# Substitutions in a minibinder against a Clostridium senegalense DUF1542 protein

The target was a DUF1542 domain-containing protein from Clostridium senegalense.

Target sequence: MAKKNAKQNVKNSINQLENVKNSIDSAANTVESNSTKAQLQNELNSVQNSLSNAKSIENKIQADDAKKNKSNSFQ

Starting binder: SESLTEAMLELLNALNEYVAENGIDDDEIDVDALPDSVAERFRRFARAAFRTGLSEKQAFKLFKNSFSNMPFKISKRSLKRFLKRVAAD

The two are predicted to dock like this:
């Protein structure tokens, strides 16, 4: 279903962004050039913004799923 | 111009699709044996890394750290040769 596919896509994106973030962070700790380190720090900021957006979307999807599950009625 | 972050994500996606379609045996993958569409993503990664200011050795280490947990292995020799070729362009 489209909603289930969207949840999986967001989860996959978060995992990929975490891998990219960790790798760029490692590179920033290795390089000696201050200008290259600054460019890598700019990339980390971009990845962090994308992570925050993706996690916000994931939280909304999880909250929507929780509402659906809690709509059970014993009436 | 494509950012380093974008180039890395696109390369990851291309490699995952390649594995899903072709499977992986125990042999190391030669970068020069990959289909043109995947090879283009490697080139874009290399160019983005160099544009950011990374050396060939730093770009190699960035790739290794990004993809060390993949279910396949890229031949280190072929990747070093590839990065040197792109750097000479």
């Amino acid at each position: 279903m489209a909603k289930k596919n969207a949840k999986q896509n967001v989860k996959n994106s978060i995992n990929q962004l975490e891998n990219v973030k960790n790798s760029i962070d490692s590179a920033a700790n290795t390089v000696e050039s201050n200008s290259t380190k600054a460019q890598l720090q700019n990339e980390l900021n971009s990845v962090q913004n994308s992570l925050s957006n993706a996690k916000s979307i994931e939280n909304k999807i999880q909250a929507d799923d929780a509402k659906k599950n809690k709509s059970n009625s014993f009436q | 111009s494509e950012s380093l972050t974008e180039a890395m994500l696109e390369l990851l996606n291309a490699l995952n699709e390649y594995v899903a379609e072709n499977g992986i045996d125990d042999d190391e993958i030669d970068v020069d044996a990959l289909p043109d569409s995947v090879a283009e993503r490697f080139r874009r990664f290399a160019r983005a890394a160099f544009r950011t200011g990374l050396s060939e050795k730093q770009a190699f280490k960035l790739f290794k750290n990004s993809f060390s947990n993949m279910p396949f292995k890229i031949s280190k020799r072929s990747l070093k040769r590839f990065l040197k070729r792109v750097a000479a362009d």

All structures and changes in binding described here were predicted by computation, not measured.

## Design 1: Thr52 to Ser

With Thr52 changed to Ser, the binder was predicted to bind far worse than the reference, meaning the best design so far, here the starting one. Thr52, in the binder's second helix, had packed against target Leu40, whereas serine only grazed target Thr36 and Gln39. Serine lacks threonine's methyl group, which probably supplied the nonpolar contact with the leucine.

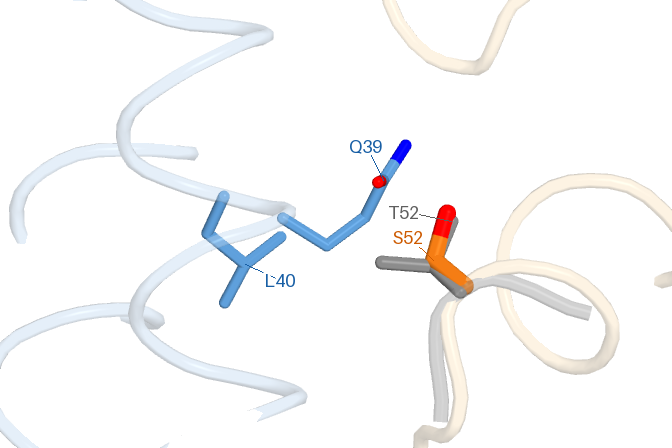
Thr52 to Ser near target Gln39 and Leu40, with the old side chain gray, the new one orange and target residues blue. Each close-up shows one of several predicted models, with close polar atoms joined by dashes; the description keeps to bonds found in a majority of the models.

## Design 2: Thr5 to Gln

Carrying Thr5 to Gln, the binder formed a much weaker predicted interaction than the reference. From the first helix, Thr5 had hydrogen-bonded to target Glu43, including through backbone, and rested against target Val47. The variant could not be placed reliably on the target. Glutamine can also form hydrogen bonds, but its polar group may reach too far for this site.

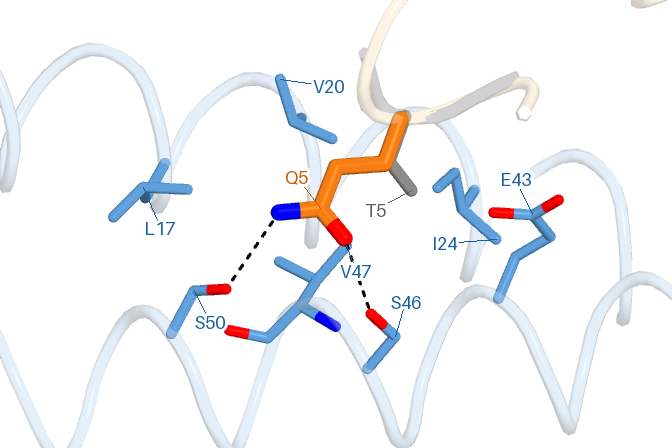
Thr5 to Gln, with target residues including Val20, Glu43 and Val47.

## Design 3: Leu54 to Met

In silico, Leu54 to Met sharply lowered affinity. This loop leucine had only skimmed target Val31, Thr36 and Leu40. Methionine settled against Leu40, while binder Thr52 gained a backbone hydrogen bond to target Thr36 and binder Asn69 met target Asn19. These apparent gains did not explain the decline.

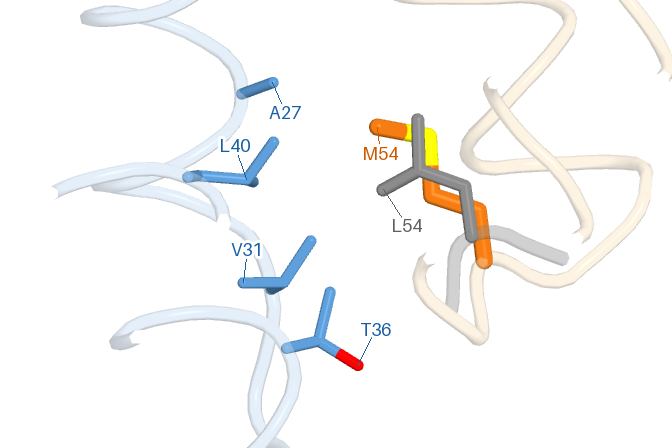
Leu54 to Met among target Ala27, Val31, Thr36 and Leu40.

## Design 4: Thr5 to Trp, Thr52 to Asp and Gln58 to Lys

The affinity of the variant combining Thr5 to Trp, Thr52 to Asp and Gln58 to Lys was estimated to be far below the reference's. No dependable binding arrangement emerged. Tryptophan put a bulky ring where Thr5 had bonded to target Glu43, and aspartate put a charge where Thr52 had met target Leu40. Gln58, in the third helix, had hardly reached target Val31. Either threonine substitution could have been damaging, but the effects could not be separated.

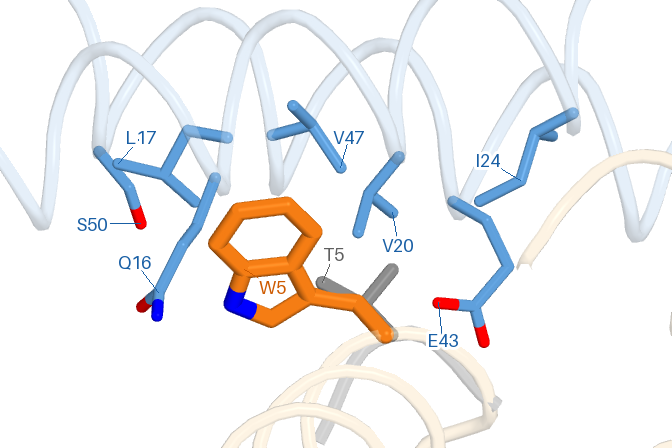
Thr5 to Trp, overlaid on the reference's pose, near target Val20, Glu43 and Val47.

## Design 5: Leu54 to Ile, Gln58 to His and Leu62 to Met

With Leu54 to Ile, Gln58 to His and Leu62 to Met, predicted binding ended up about as good as before. Ile54 leaned more fully on target Leu40, and His58 lay against target Val31 and hydrogen-bonded to target Thr30. In the third helix, Met62 kept leucine's contact with target Ile24 but not with Ser23, and binder Ser66 lost its backbone hydrogen bond to that serine. Gains and losses may have cancelled, and the reference stayed unchanged.

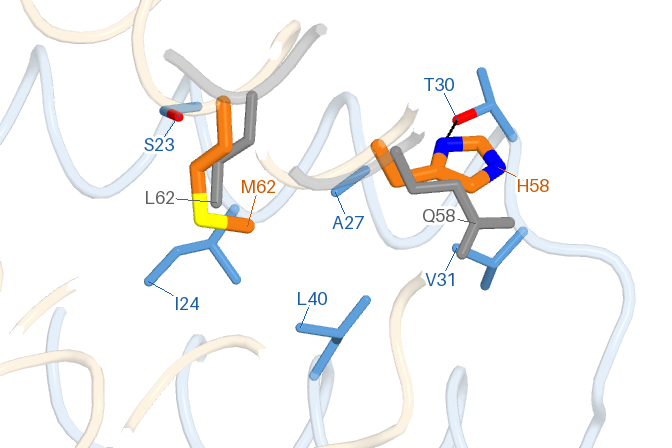
Leu62 to Met and Gln58 to His, with target Ser23, Ile24, Thr30 and Val31.

## Design 6: Leu12 to Ile

Carrying Leu12 to Ile, the binder roughly matched the reference in modelled binding strength. This first-helix residue traded a glancing contact with target Val20 for packing against target Gln16. The two side chains share size and hydrophobicity, and the position seemed to accept either shape. Leucine was retained.

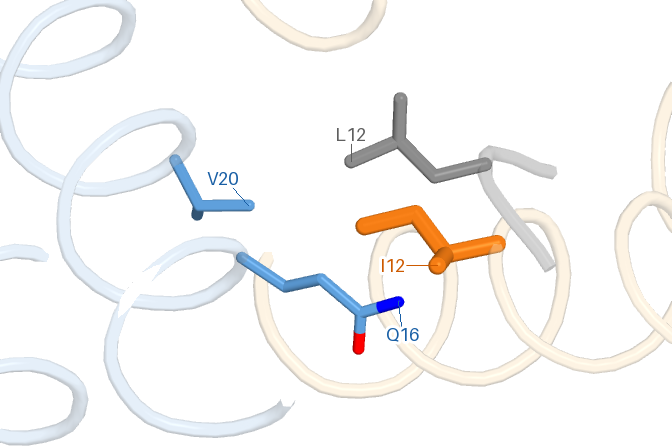
Leu12 to Ile beside target Gln16 and Val20.

## Design 7: Thr52 to Arg

In silico, Thr52 to Arg greatly reduced affinity. Threonine had sat against target Leu40, but arginine left the binder without a credible placement. Together with the serine and aspartate variants, this suggested a need for a compact side chain with some nonpolar surface.

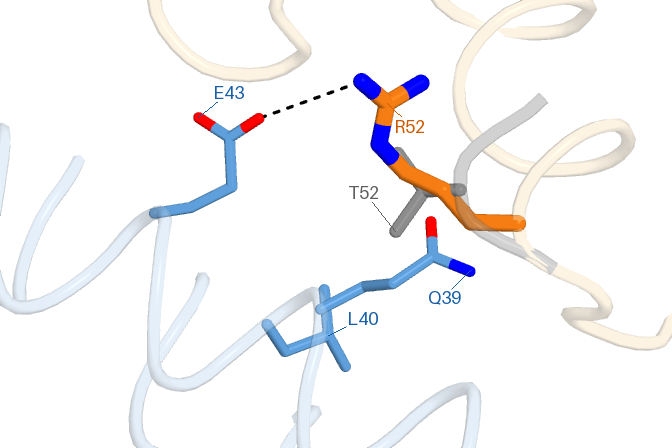
Thr52 to Arg near target Gln39, Leu40 and Glu43.

## Design 8: Met8 to Val, Asn16 to Ser and Gly53 to Gln

The variant with Met8 to Val, Asn16 to Ser and Gly53 to Gln had a much lower estimated affinity than the reference. Its position on the target was uncertain. Met8 had reached from the first helix to target Val20 and Ile24, a hydrophobic patch that the shorter valine might miss. Binder Asn16 and the loop residue Gly53 had only brushed target Gln16 and Thr36, respectively. No single substitution could be blamed.

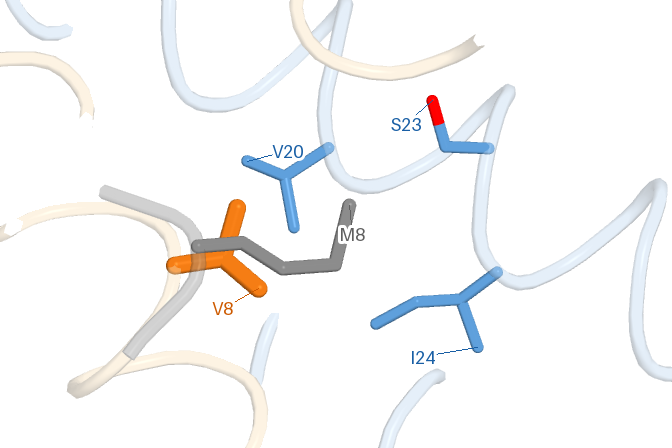
Met8 to Val facing target Val20, Ser23 and Ile24.

## Design 9: Ser66 to Ala

As for Ser66 to Ala, the binder was predicted to bind worse. Ser66, in the third helix, had hydrogen-bonded to target Ser23. Alanine preserved the backbone bond but not the side-chain one, and a new contact between binder Asn69 and target Asn19 did not compensate. Alanine probably offered too little surface in exchange for the hydroxyl.

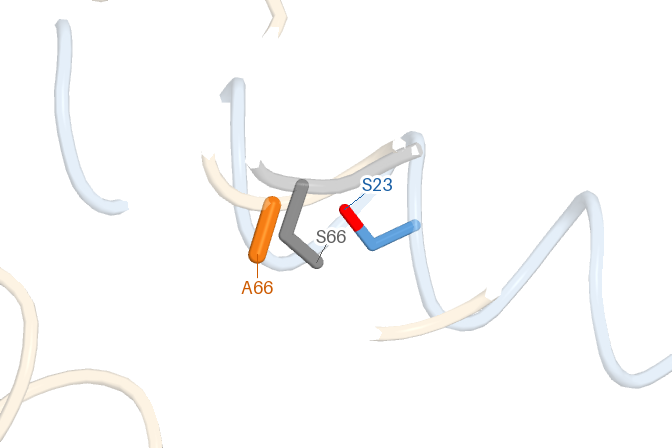
Ser66 to Ala next to target Ser23.

## Design 10: Gln58 to Glu

Carrying Gln58 to Glu, the binder formed a stronger predicted interaction and became the reference. Glutamine had scarcely met target Val31, whereas glutamate packed against it and hydrogen-bonded to the backbone of target Glu32. A carboxylate is a good acceptor for a backbone NH, which may have helped.

Contacts also shifted elsewhere. Binder Leu54 closed onto target Thr36 and Leu40, and binder Thr5 reached target Val20, while binder Ser66 lost its side-chain bond to target Ser23.

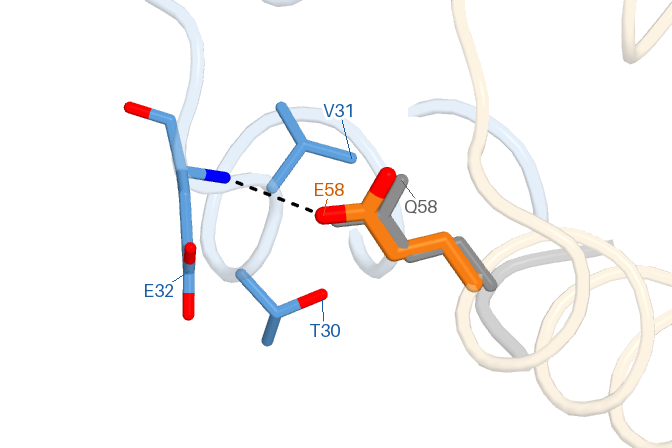
Gln58 to Glu alongside target Thr30, Val31 and Glu32.

## Design 11: Gly53 to Ala

In silico, Gly53 to Ala cut affinity steeply. In the new reference, Gly53 made a backbone hydrogen bond to target Thr36, but alanine only skirted target Thr36 and Gln39. Binder Leu54 also lost its packing on Thr36, and binder Glu58 its bond to target Glu32. Glycine permits close approaches and unusual backbone angles, so even a methyl group may have disturbed the loop.

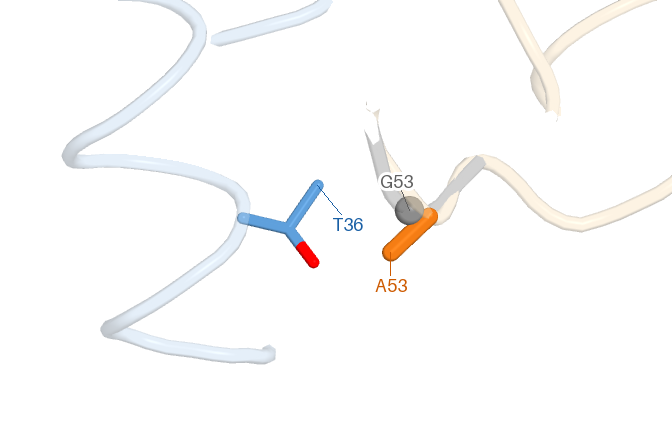
Gly53 to Ala beside target Thr36.

## Design 12: Glu10 to Arg

The Glu10 to Arg variant's affinity was estimated to be close to the reference's. Neither side chain at this first-helix position made lasting contact with the target, which probably explained why reversing the charge mattered so little. Glutamate was kept.

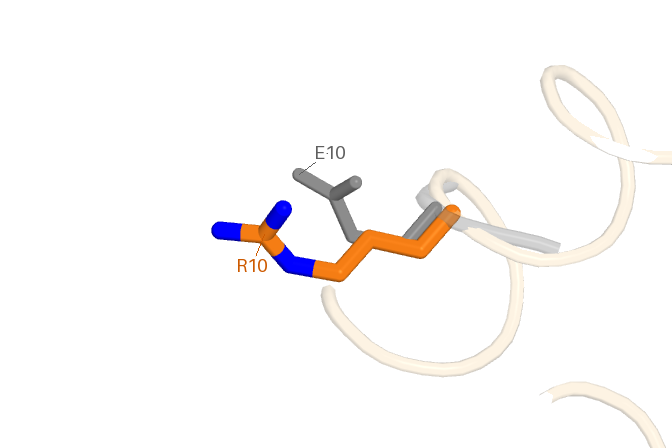
Glu10 to Arg, with no target residue close enough to be drawn.

## Design 13: Ser66 to Leu

With Ser66 changed to Leu, the binder was predicted to bind better, and this design became the reference. By then, Ser66 held target Ser23 only through a backbone hydrogen bond. Leucine kept that bond and added another backbone bond to target Asn19, although binder Thr5 lost contact with target Val20. A hydroxyl thus appeared dispensable here. Leucine's greater bulk may have seated the helix in a way alanine could not.

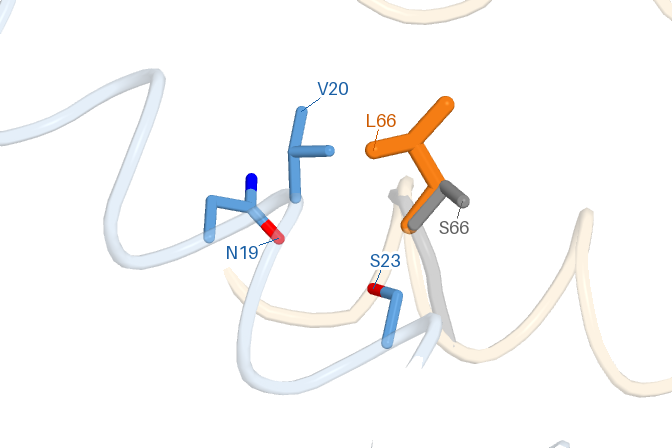
Ser66 to Leu with target Asn19, Val20 and Ser23.

## Design 14: Leu62 to Arg

Carrying Leu62 to Arg, the binder had a far weaker modelled interaction than the reference. Leu62 had lain against target Ser23, and with arginine no trustworthy complex was obtained. Methionine had been tolerated alongside other substitutions, so the trouble was plausibly a large, charged group near the target's nonpolar Ile24 and Ala27.

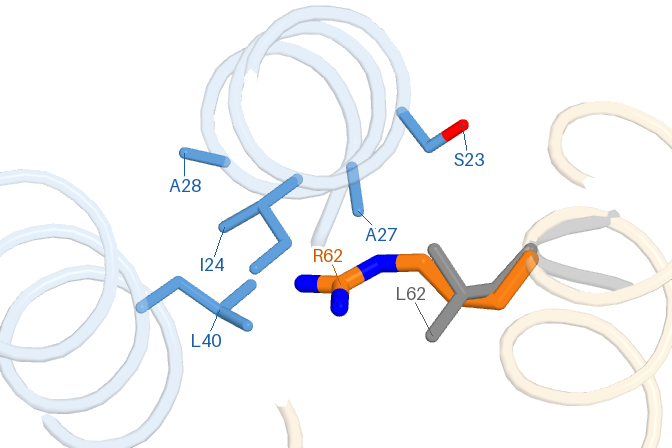
Leu62 to Arg, overlaid on the reference's pose, near target Ser23, Ile24 and Ala27.

## Design 15: Phe45 to Met, Glu58 to Gln and Phe82 to Ala

In silico, Phe45 to Met, Glu58 to Gln and Phe82 to Ala together raised affinity, giving a new reference. Binder positions 45 and 82, in the second and fourth helices, had no persistent target contact before or after. Restoring Gln58 gave up the bond to target Glu32 and most of the contact with target Val31.

Binder Leu62 gained a backbone hydrogen bond to target Ser23, and binder Leu66 exchanged its backbone bond to target Asn19 for packing. Binder Gly53 lost its bond to target Thr36, and binder Leu54 its packing on target Leu40. Replacing two aromatic rings may have shifted the binder's helices, but the contacts did not explain the gain or single out a substitution.

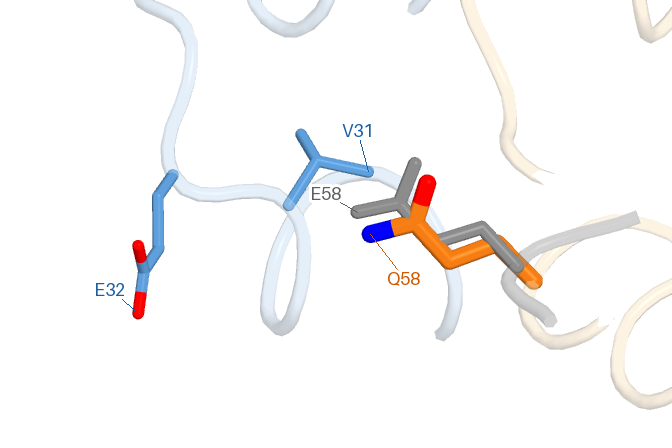
Glu58 to Gln near target Val31 and Glu32.

## Design 16: Gly53 to Ser

The Gly53 to Ser variant's affinity was estimated to be far lower than the reference's. Both residues made only marginal contact with target Thr36, so the contacts offered no explanation. Since alanine had also fared badly, the loop probably depended on glycine's smallness or backbone freedom, rather than on a particular hydrogen bond.

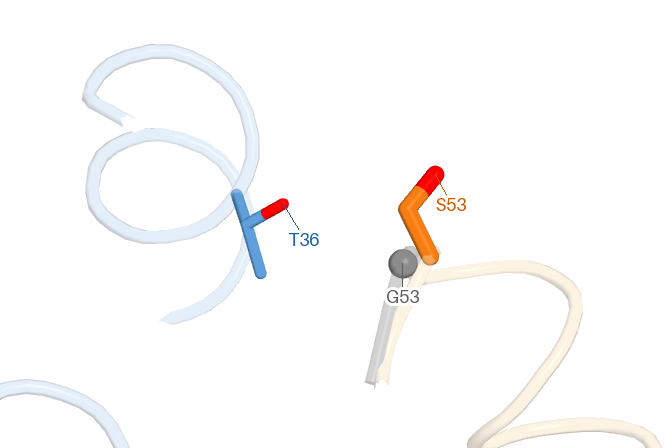
Gly53 to Ser next to target Thr36.

## Design 17: Asn65 to Met

As for Asn65 to Met, predicted binding remained about the same. This third-helix residue still packed against target Ser23 but could no longer hydrogen-bond to target Ser26. Binder Leu62 lost its backbone bond to Ser23, and binder Leu66 switched from packing back to a backbone bond with target Asn19. The bond to Ser26 seemed expendable, but the substitution was not carried forward.

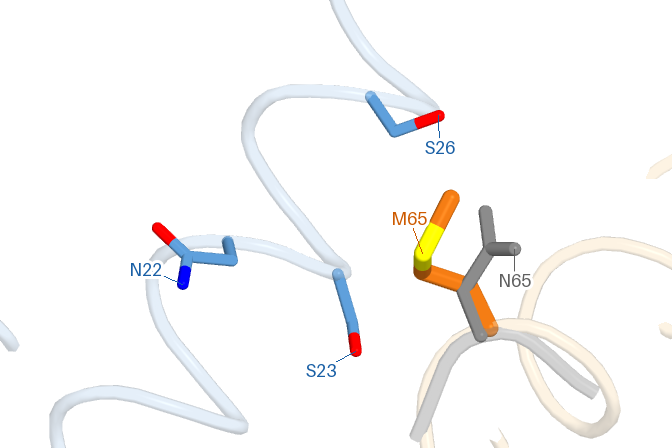
Asn65 to Met with target Asn22, Ser23 and Ser26.

## What this target wants from a binder

Design 15 was the best overall, with a confidently modelled interface and far better predicted binding than the start. It carried Phe45 to Met, Ser66 to Leu and Phe82 to Ala, with position 58 back at glutamine.

Final binder: SESLTEAMLELLNALNEYVAENGIDDDEIDVDALPDSVAERFRRMARAAFRTGLSEKQAFKLFKNLFSNMPFKISKRSLKRALKRVAAD

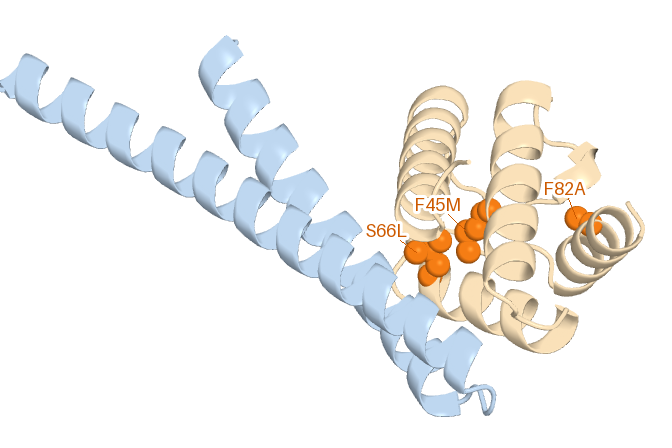
The final complex, with the target pale blue, the binder pale orange and side chains that differ from the start as orange spheres.

The predictions favored a largely nonpolar interface with a few polar anchors. On the binder's first helix, Leu4 and a compact, hydroxyl-bearing Thr5 engaged target Glu43. Hydrophobic Met8, Leu9 and Leu12 covered target Gln16, Leu17, Val20 and Ile24, and binder Asn13 hydrogen-bonded to Gln16. Further along the binder, the favored residues were threonine at 52 against target Leu40, glycine at 53, an uncharged hydrophobic side chain at 62 against target Ser23, and leucine at 66 against target Asn19 and Val20.

Binder positions 10, 12 and 65 tolerated the substitutions tried, and the benefit of glutamate at 58 appeared to depend on the rest of the sequence. The predictions argued against longer side chains at 5, serine or charged residues at 52, any side chain tested at 53, methionine at 54, arginine at 62 and alanine at 66.